# Fitting a minibinder to enterobactin synthase component D

A surface that mixes oily and charged groups poses a chemical problem: a binder must cover the first without stranding the second away from water. Enterobactin synthase component D, from Enterobacteriaceae, offers such a site, with aromatic and aliphatic side chains close to glutamates and arginines. Here a 65-residue minibinder was altered stepwise, and each mutant was compared with the working design, the best so far. All structures and binding effects were computed, so however plausible, they remain unmeasured predictions.

Target sequence: MQTTLTSLTFAGQLLWRVDFSPDTFTPADLLWLPHHAMLANAVARRQAEHLAGRIAAVAALRAAGAPFSPPGIGAHREPRWPVGFTGSITHTCHRAWAAVITTPGGIGIDVENLMDAQTARELAPGIIDTQERALLARTPLPFASALTLAFSAKESLFKALFPQVGDWFGFECAKVVALDDHQLTLRLVCPVGPFASGQCFTLHWRQEAQQILTLVNAPGSG

Starting binder: SLREKLVKKLKRFLKVFQKIFSPDINIEEFLKKVEEKLEKAKSEEEMEKIYKKAVFFLLRNRRSF

Structure prediction before any mutation:
Amino acid sequence: MQTTLTSLTFAGQLLWRVDFSPDTFTPADLLWLPHHAMLANAVARRQAEHLAGRIAAVAALRAAGAPFSPPGIGAHREPRWPVGFTGSITHTCHRAWAAVITTPGGIGIDVENLMDAQTARELAPGIIDTQERALLARTPLPFASALTLAFSAKESLFKALFPQVGDWFGFECAKVVALDDHQLTLRLVCPVGPFASGQCFTLHWRQEAQQILTLVNAPGSG
Amino acid sequence: SLREKLVKKLKRFLKVFQKIFSPDINIEEFLKKVEEKLEKAKSEEEMEKIYKKAVFFLLRNRRSF
């Protein structure tokens, strides 16, 4: 598969980006992954996206001085990171991102294509409540863009907290309480693992063309 | 009934979800499993929780972690 690997810093965090051409993917490309057999039943596009994400993750691990074999797949479909490290992987159909940090703590990154207006109306009840809707409506963003951002933010938070929580928690557990041109604040409205109700997390975001990227760091619980 | 309303709501969500994300999940099989859970639910609170968990699962599994 044809790829281009680059790095950049966003909000003080080194990110690794893989731009890839899914049309150049062949099944033999998966043999680079020790866990390739787990992907045998996925469609080729999903295999390509997974491969690109793992290429970005290996670059991030290598840059961090970590063991840098491709991360496996955990029981909750999470990437498996070497002891002493954690990270986050995200992708669209042509681009993958990864970041790696040392433990304790967590990191979440998420990239989303902007929703169209009808999609945003249909998905909104599953992502935000009425108070959040009113907050997003007061921003200068089109509602579909604001909802995409809120969705991506909640995804990034889930990824950042998951290593310490170890289980699923829904979108309703975190509420958007502030949003400006660079940052979004999520507040927990229930206890989530070691994280308290009322605890706030500041996410960094940016839009590039028709994509939103979000990033959050979570503290260690001890 | 609430059960029928939630099934209709989930089918509408799945139609939009499938268009946007092109998931590698068997949508018909997933819907059948959720309908079975809703049928066994003992309260309206449990039905709402099943629906929210289904929406969350779909959104989380649109791509790998």

## 1. Phe56Ser and Leu59Phe

In the binder's third helix, Phe56 lay against target Phe158, Trp168 and Phe171, and Leu59 against Phe151 and Phe171. As a result of Phe56Ser and Leu59Phe, predicted affinity was gained, and this mutant became the working design.

Ser56 hydrogen-bonded to the target's Phe171 backbone, while Phe59 additionally reached Leu123 and Ile127. The ring may have filled this hydrophobic patch better, but neither substitution was tested alone.

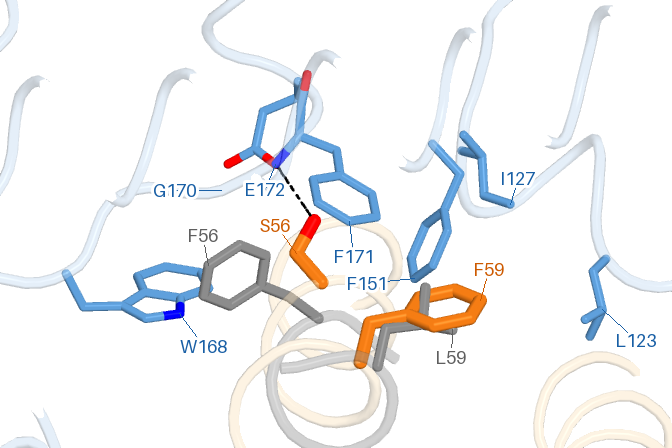
Phe56Ser and Leu59Phe near target Leu123, Ile127, Phe151, Trp168 and Phe171, with old side chains gray, new ones orange and target residues blue. Each close-up shows one of several predicted models, with close polar atoms joined by dashes; only those that persist from model to model count as bonds in the text.

## 2. Ser64Asn

Ser64, in the binder's tail, only grazed target Arg77. The Ser64Asn mutant showed essentially unchanged predicted binding and was not kept.

Asn64 also just brushed Arg77, its amide apparently finding no partner.

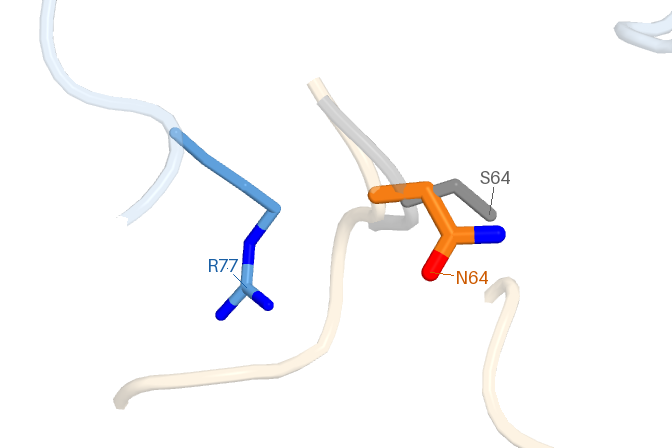
Ser64Asn near target Arg77.

## 3. Arg63Gly

The binder's neighboring Arg63 formed a salt bridge with target Glu49 and hydrogen bonds with His91 and Arg77, though it sat near the like-charged Arg46. Computationally, the binder carrying Arg63Gly bound less favorably than the working design.

Gly63 merely skimmed target Arg46 and Arg77. Losing the polar contacts, and perhaps loosening the tail, probably outweighed any relief from repulsion.

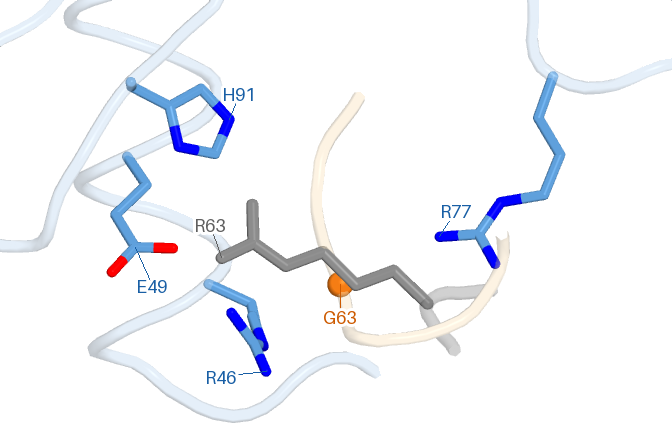
Arg63Gly with target Arg46, Glu49, Arg77 and His91.

## 4. Ile20His and Phe65Trp

Ile20, in the binder's first helix, touched target Thr119, while the terminal Phe65 rested on Leu39, Ala42, His50 and Ile73. The Ile20His and Phe65Trp mutant was predicted to bind far more tightly and became the working design.

His20 reached target Met115 as well as Thr119, and Trp65 met Met38, Leu39 and Ile73. Binder Phe21 also gained contact with target Phe151. Broader packing by the new rings may have helped, though their shares could not be separated.

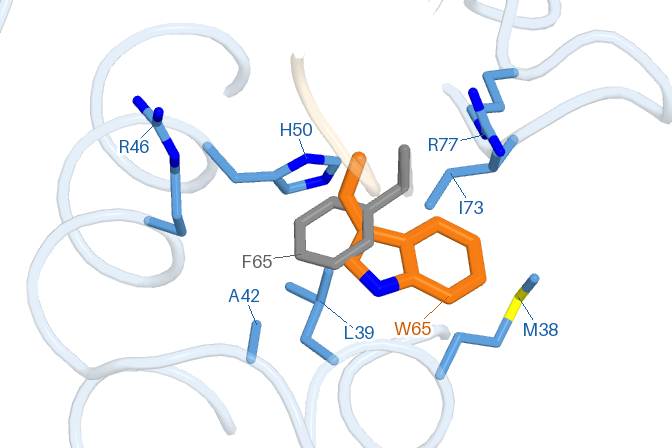
Phe65Trp with target Met38, Leu39, Ala42, His50 and Ile73.

## 5. Val16Thr

Val16, in the binder's first helix, nestled against target Thr119, Glu122 and Leu123. For Val16Thr, the predicted change in binding was a large decrease.

Thr16 lost Glu122, and the binder shifted. Threonine resembles valine in shape but replaces a methyl with a hydroxyl, which is probably costly to bury here.

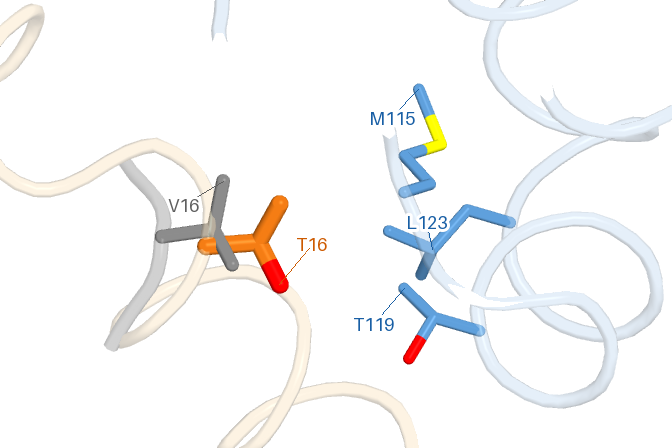
Val16Thr near target Met115, Thr119 and Leu123, with the old binder laid onto the new pose.

## 6. Ser22Glu

Ser22, in the loop after the binder's first helix, hydrogen-bonded through its backbone to target Arg46. With Ser22Glu, the binder was expected to bind more tightly, and the substitution was carried forward.

Glu22 kept that bond and formed a salt bridge with target Arg45. A carboxylate likely suited this positively charged spot.

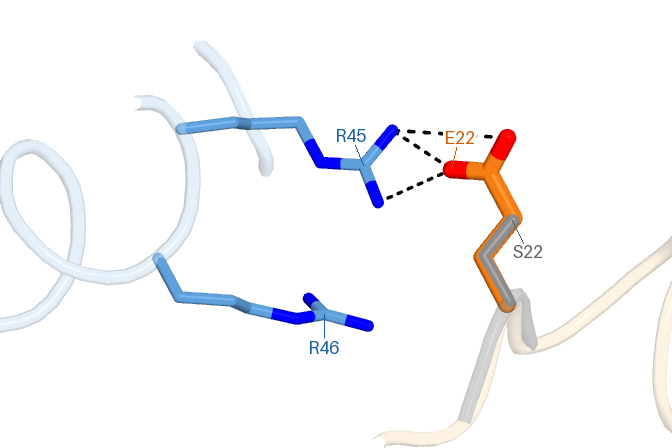
Ser22Glu with target Arg45 and Arg46.

## 7. Val16Thr

Binder Val16 now touched target Gln118 along with Thr119, Glu122 and Leu123. As a result of Val16Thr in this setting, much predicted affinity was lost.

Thr16 kept all but Gln118, while binder Phe17 lost target Leu123. The penalty recurred without a shift in pose, again suggesting a need for nonpolar packing.

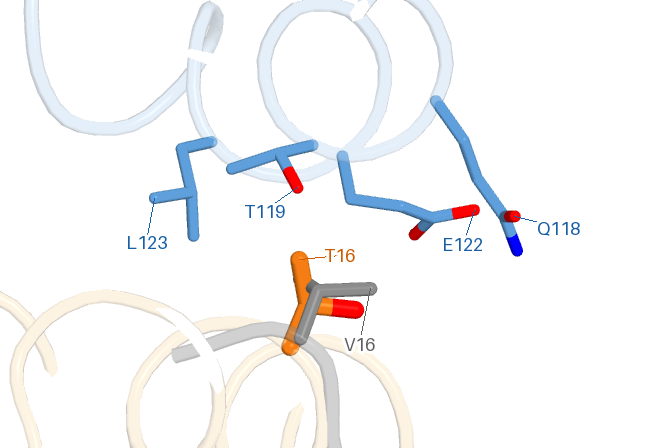
Val16Thr with target Gln118, Thr119, Glu122 and Leu123.

## 8. Arg62Asn and Trp65His

Arg62, in the binder's third helix, formed salt bridges with target Glu112 and Glu155, while Trp65 lay on Leu39, Ala42, Arg46 and His50. The Arg62Asn and Trp65His mutant showed about the same predicted binding, so the working design stood.

Asn62 had no lasting contact, and His65 only skirted the target around Arg77 and Lys159. However, the binder moved and its Arg63 reached target Glu155 and Phe158, possibly compensating.

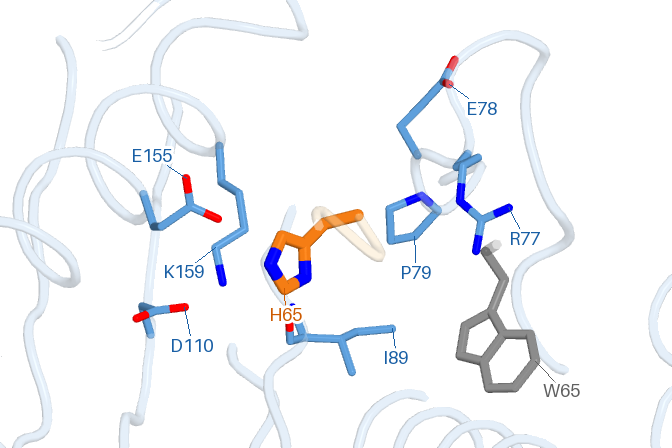
Trp65His near target Arg77, Glu78, Pro79 and Lys159, with the old binder laid onto the new pose.

## 9. Ser64Asn

Binder Ser64 still made only glancing contact with target Arg77. Computationally, the binder carrying Ser64Asn bound more favorably, and it became the working design.

Asn64 hydrogen-bonded to target Thr90, Lys159 and the His91 backbone, and binder Arg63 settled against target Glu155. An amide can both donate and accept hydrogen bonds. Since this substitution had been neutral earlier, the intervening changes presumably brought those partners within reach.

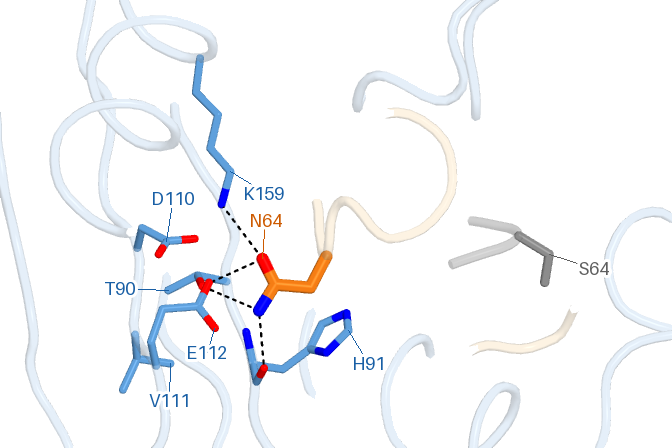
Ser64Asn with target Thr90, His91 and Lys159, with the old binder laid onto the new pose.

## 10. Lys8Gln and Val55Met

Lys8, in the binder's first helix, had no persistent target contact, and Val55, in the third, scarcely reached target Gly126. The Lys8Gln and Val55Met mutant was predicted to bind far less tightly.

Gln8 stayed clear, while Met55 pressed on target Pro125 and Gly126. The binder shifted, and its Lys19 lost a salt bridge to target Asp116. The longer methionine may have crowded the interface, though Gln8 could also have contributed.

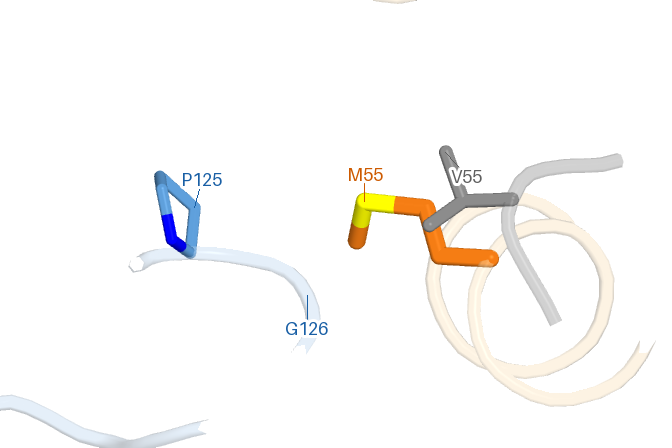
Val55Met with target Pro125 and Gly126.

## 11. Val55Met

Val55Met was next tried alone, replacing the binder valine that skimmed target Gly126. The predicted change in binding was a decrease.

Met55 rested on Gly126, but the salt bridges from binder Lys19 and Arg63 to target Asp116 and Glu155 disappeared. Extra bulk seemed unwelcome, although it did not reproduce the paired mutant's larger loss.

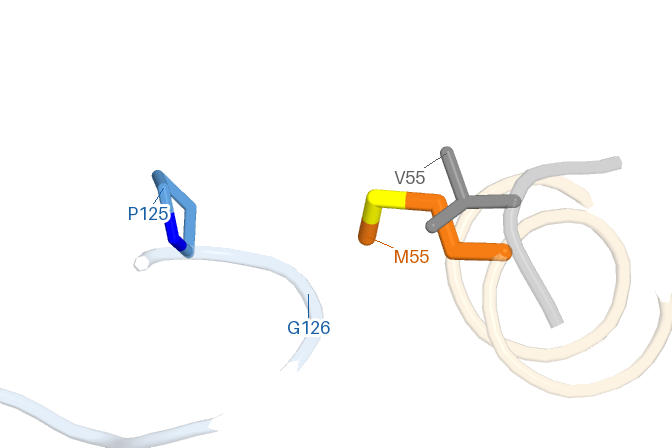
Val55Met alone, near target Pro125 and Gly126.

## 12. Phe21Leu

Phe21, ending the binder's first helix, leaned on target Phe151. With Phe21Leu, the binder was expected to bind much less tightly.

Leu21 made only a backbone hydrogen bond to target Arg46. The pose changed, and binder Val16 lost target Gln118, Thr119 and Glu122. The aromatic pairing had probably helped seat the whole helix.

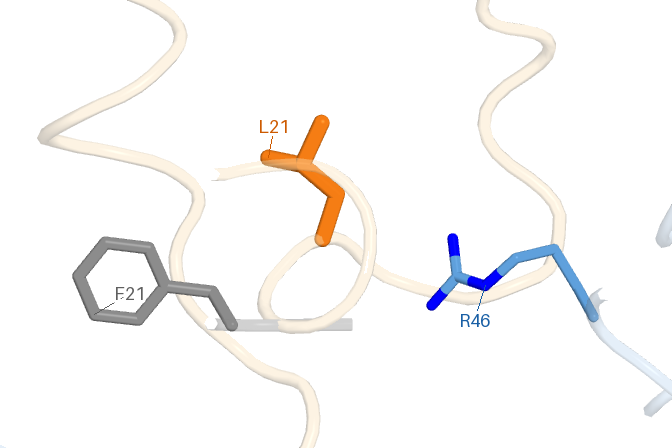
Phe21Leu near target Arg46, with the old binder laid onto the new pose.

## 13. Val16Thr and Val55Met

Binder Val16 sat against target Gln118, Thr119, Glu122 and Leu123, and Val55 beside Gly126. As a result of Val16Thr and Val55Met together, predicted affinity fell sharply.

In a displaced pose, Thr16 met target Leu123 and Ile127, and Met55 met Trp168. Each substitution had been unfavorable alone, and the new contacts evidently did not make up for that.

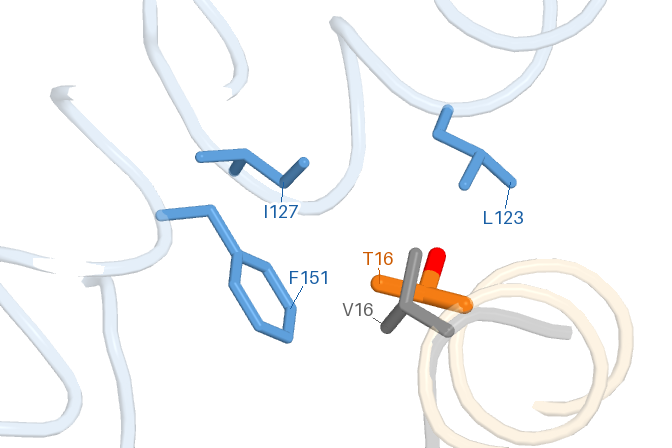
Val16Thr near target Leu123, Ile127 and Phe151, with the old binder laid onto the new pose.

## 14. Lys52Arg

Lys52, in the binder's third helix, had no regular partner on the target. The Lys52Arg mutant showed poorer predicted binding.

Arg52 likewise stayed clear. Binder Arg63 lost its salt bridge to target Glu155, but the contacts did not explain how this conservative substitution acted.

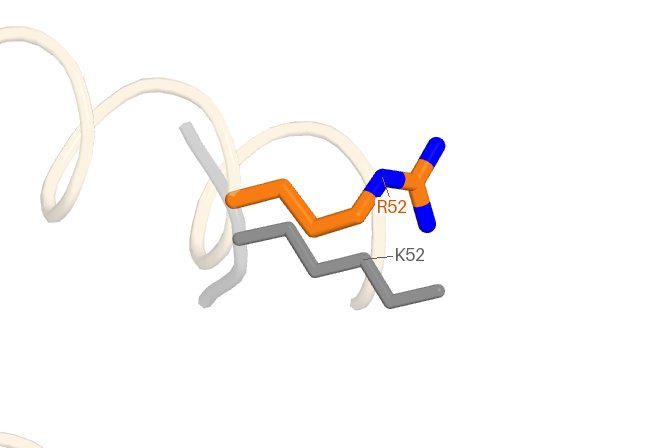
Lys52Arg, with no target residue close enough to be drawn.

## 15. Arg12Tyr

Arg12, in the binder's first helix, formed a salt bridge with target Glu122. Computationally, the binder carrying Arg12Tyr bound far less favorably.

Tyr12 lay against Glu122 but offered no countercharge, and the helix's Val16, Phe17 and Lys19 all lost contacts. The ion pair had likely helped anchor it.

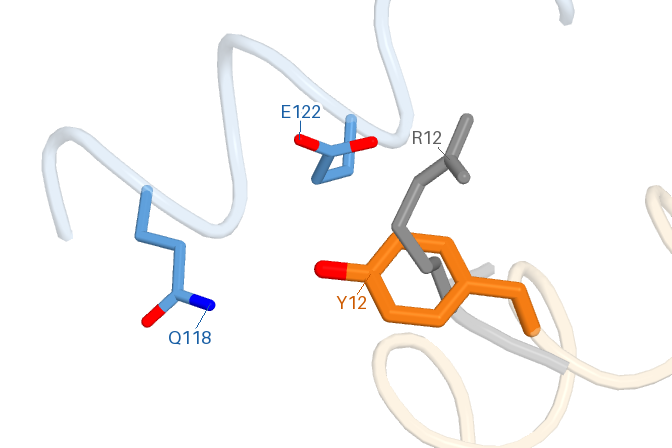
Arg12Tyr with target Gln118 and Glu122.

## 16. Val16Thr and Glu29Ala

Binder Val16 still packed against target Gln118, Thr119, Glu122 and Leu123, whereas Glu29, in the second helix, had no steady contact. The Val16Thr and Glu29Ala mutant was predicted to bind far less tightly.

Ala29 stayed off the target. Thr16 hydrogen-bonded to target Glu122 but lost Gln118. Given its earlier results, threonine was the likelier cause, even with a hydrogen-bond partner.

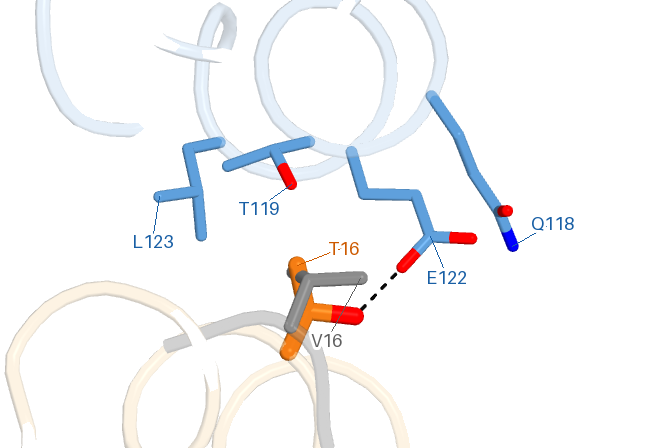
Val16Thr with target Gln118, Thr119, Glu122 and Leu123.

## The final design

The best design was mutant 9, which carried Ile20His, Ser22Glu, Phe56Ser, Leu59Phe, Ser64Asn and Phe65Trp. It was predicted to bind far better than the starting binder, with a confidently modelled interface.

Final binder: SLREKLVKKLKRFLKVFQKHFEPDINIEEFLKKVEEKLEKAKSEEEMEKIYKKAVSFLFRNRRNW

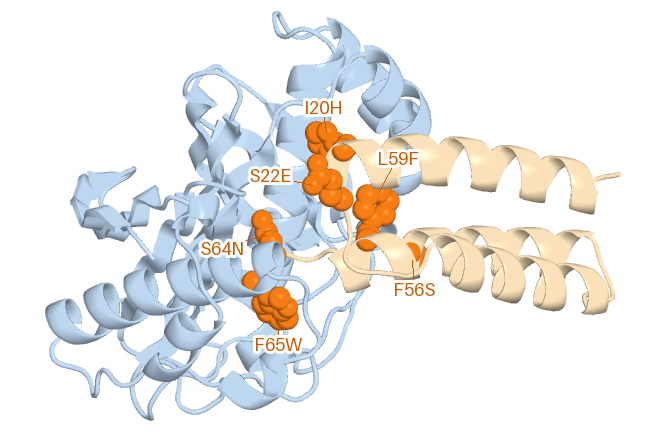
The final complex, with the target pale blue, the binder pale orange and side chains that differ from the start as orange spheres.

## What this target wants

In the binder's first helix, the predictions favored nonpolar Val16 against target Thr119 and Leu123, aromatic Phe21 against Phe151, and positive Arg12 opposite Glu122. Beyond that helix, they favored acidic Glu22 beside target Arg45. In the tail, they favored long, basic Arg63, which ended up paired with target Glu155, and an amide at 64 once it could reach Thr90, His91 and Lys159.

Binder Phe59 on the target's hydrophobic patch, small Ser56 beside Trp168, His20 near Met115 and Trp65 were favored too, but only as parts of paired substitutions. Trp65 changed partners along the way, finishing against target residues including Arg77, Phe158 and Phe162, so its placement was less certain.

The predictions argued against threonine at binder position 16, leucine at 21, tyrosine at 12, glycine at 63, methionine at 55 and, for unclear reasons, arginine at 52. Overall, they favored preserving the first helix's packing and charge pairing while giving the loop and tail polar groups that complement the target.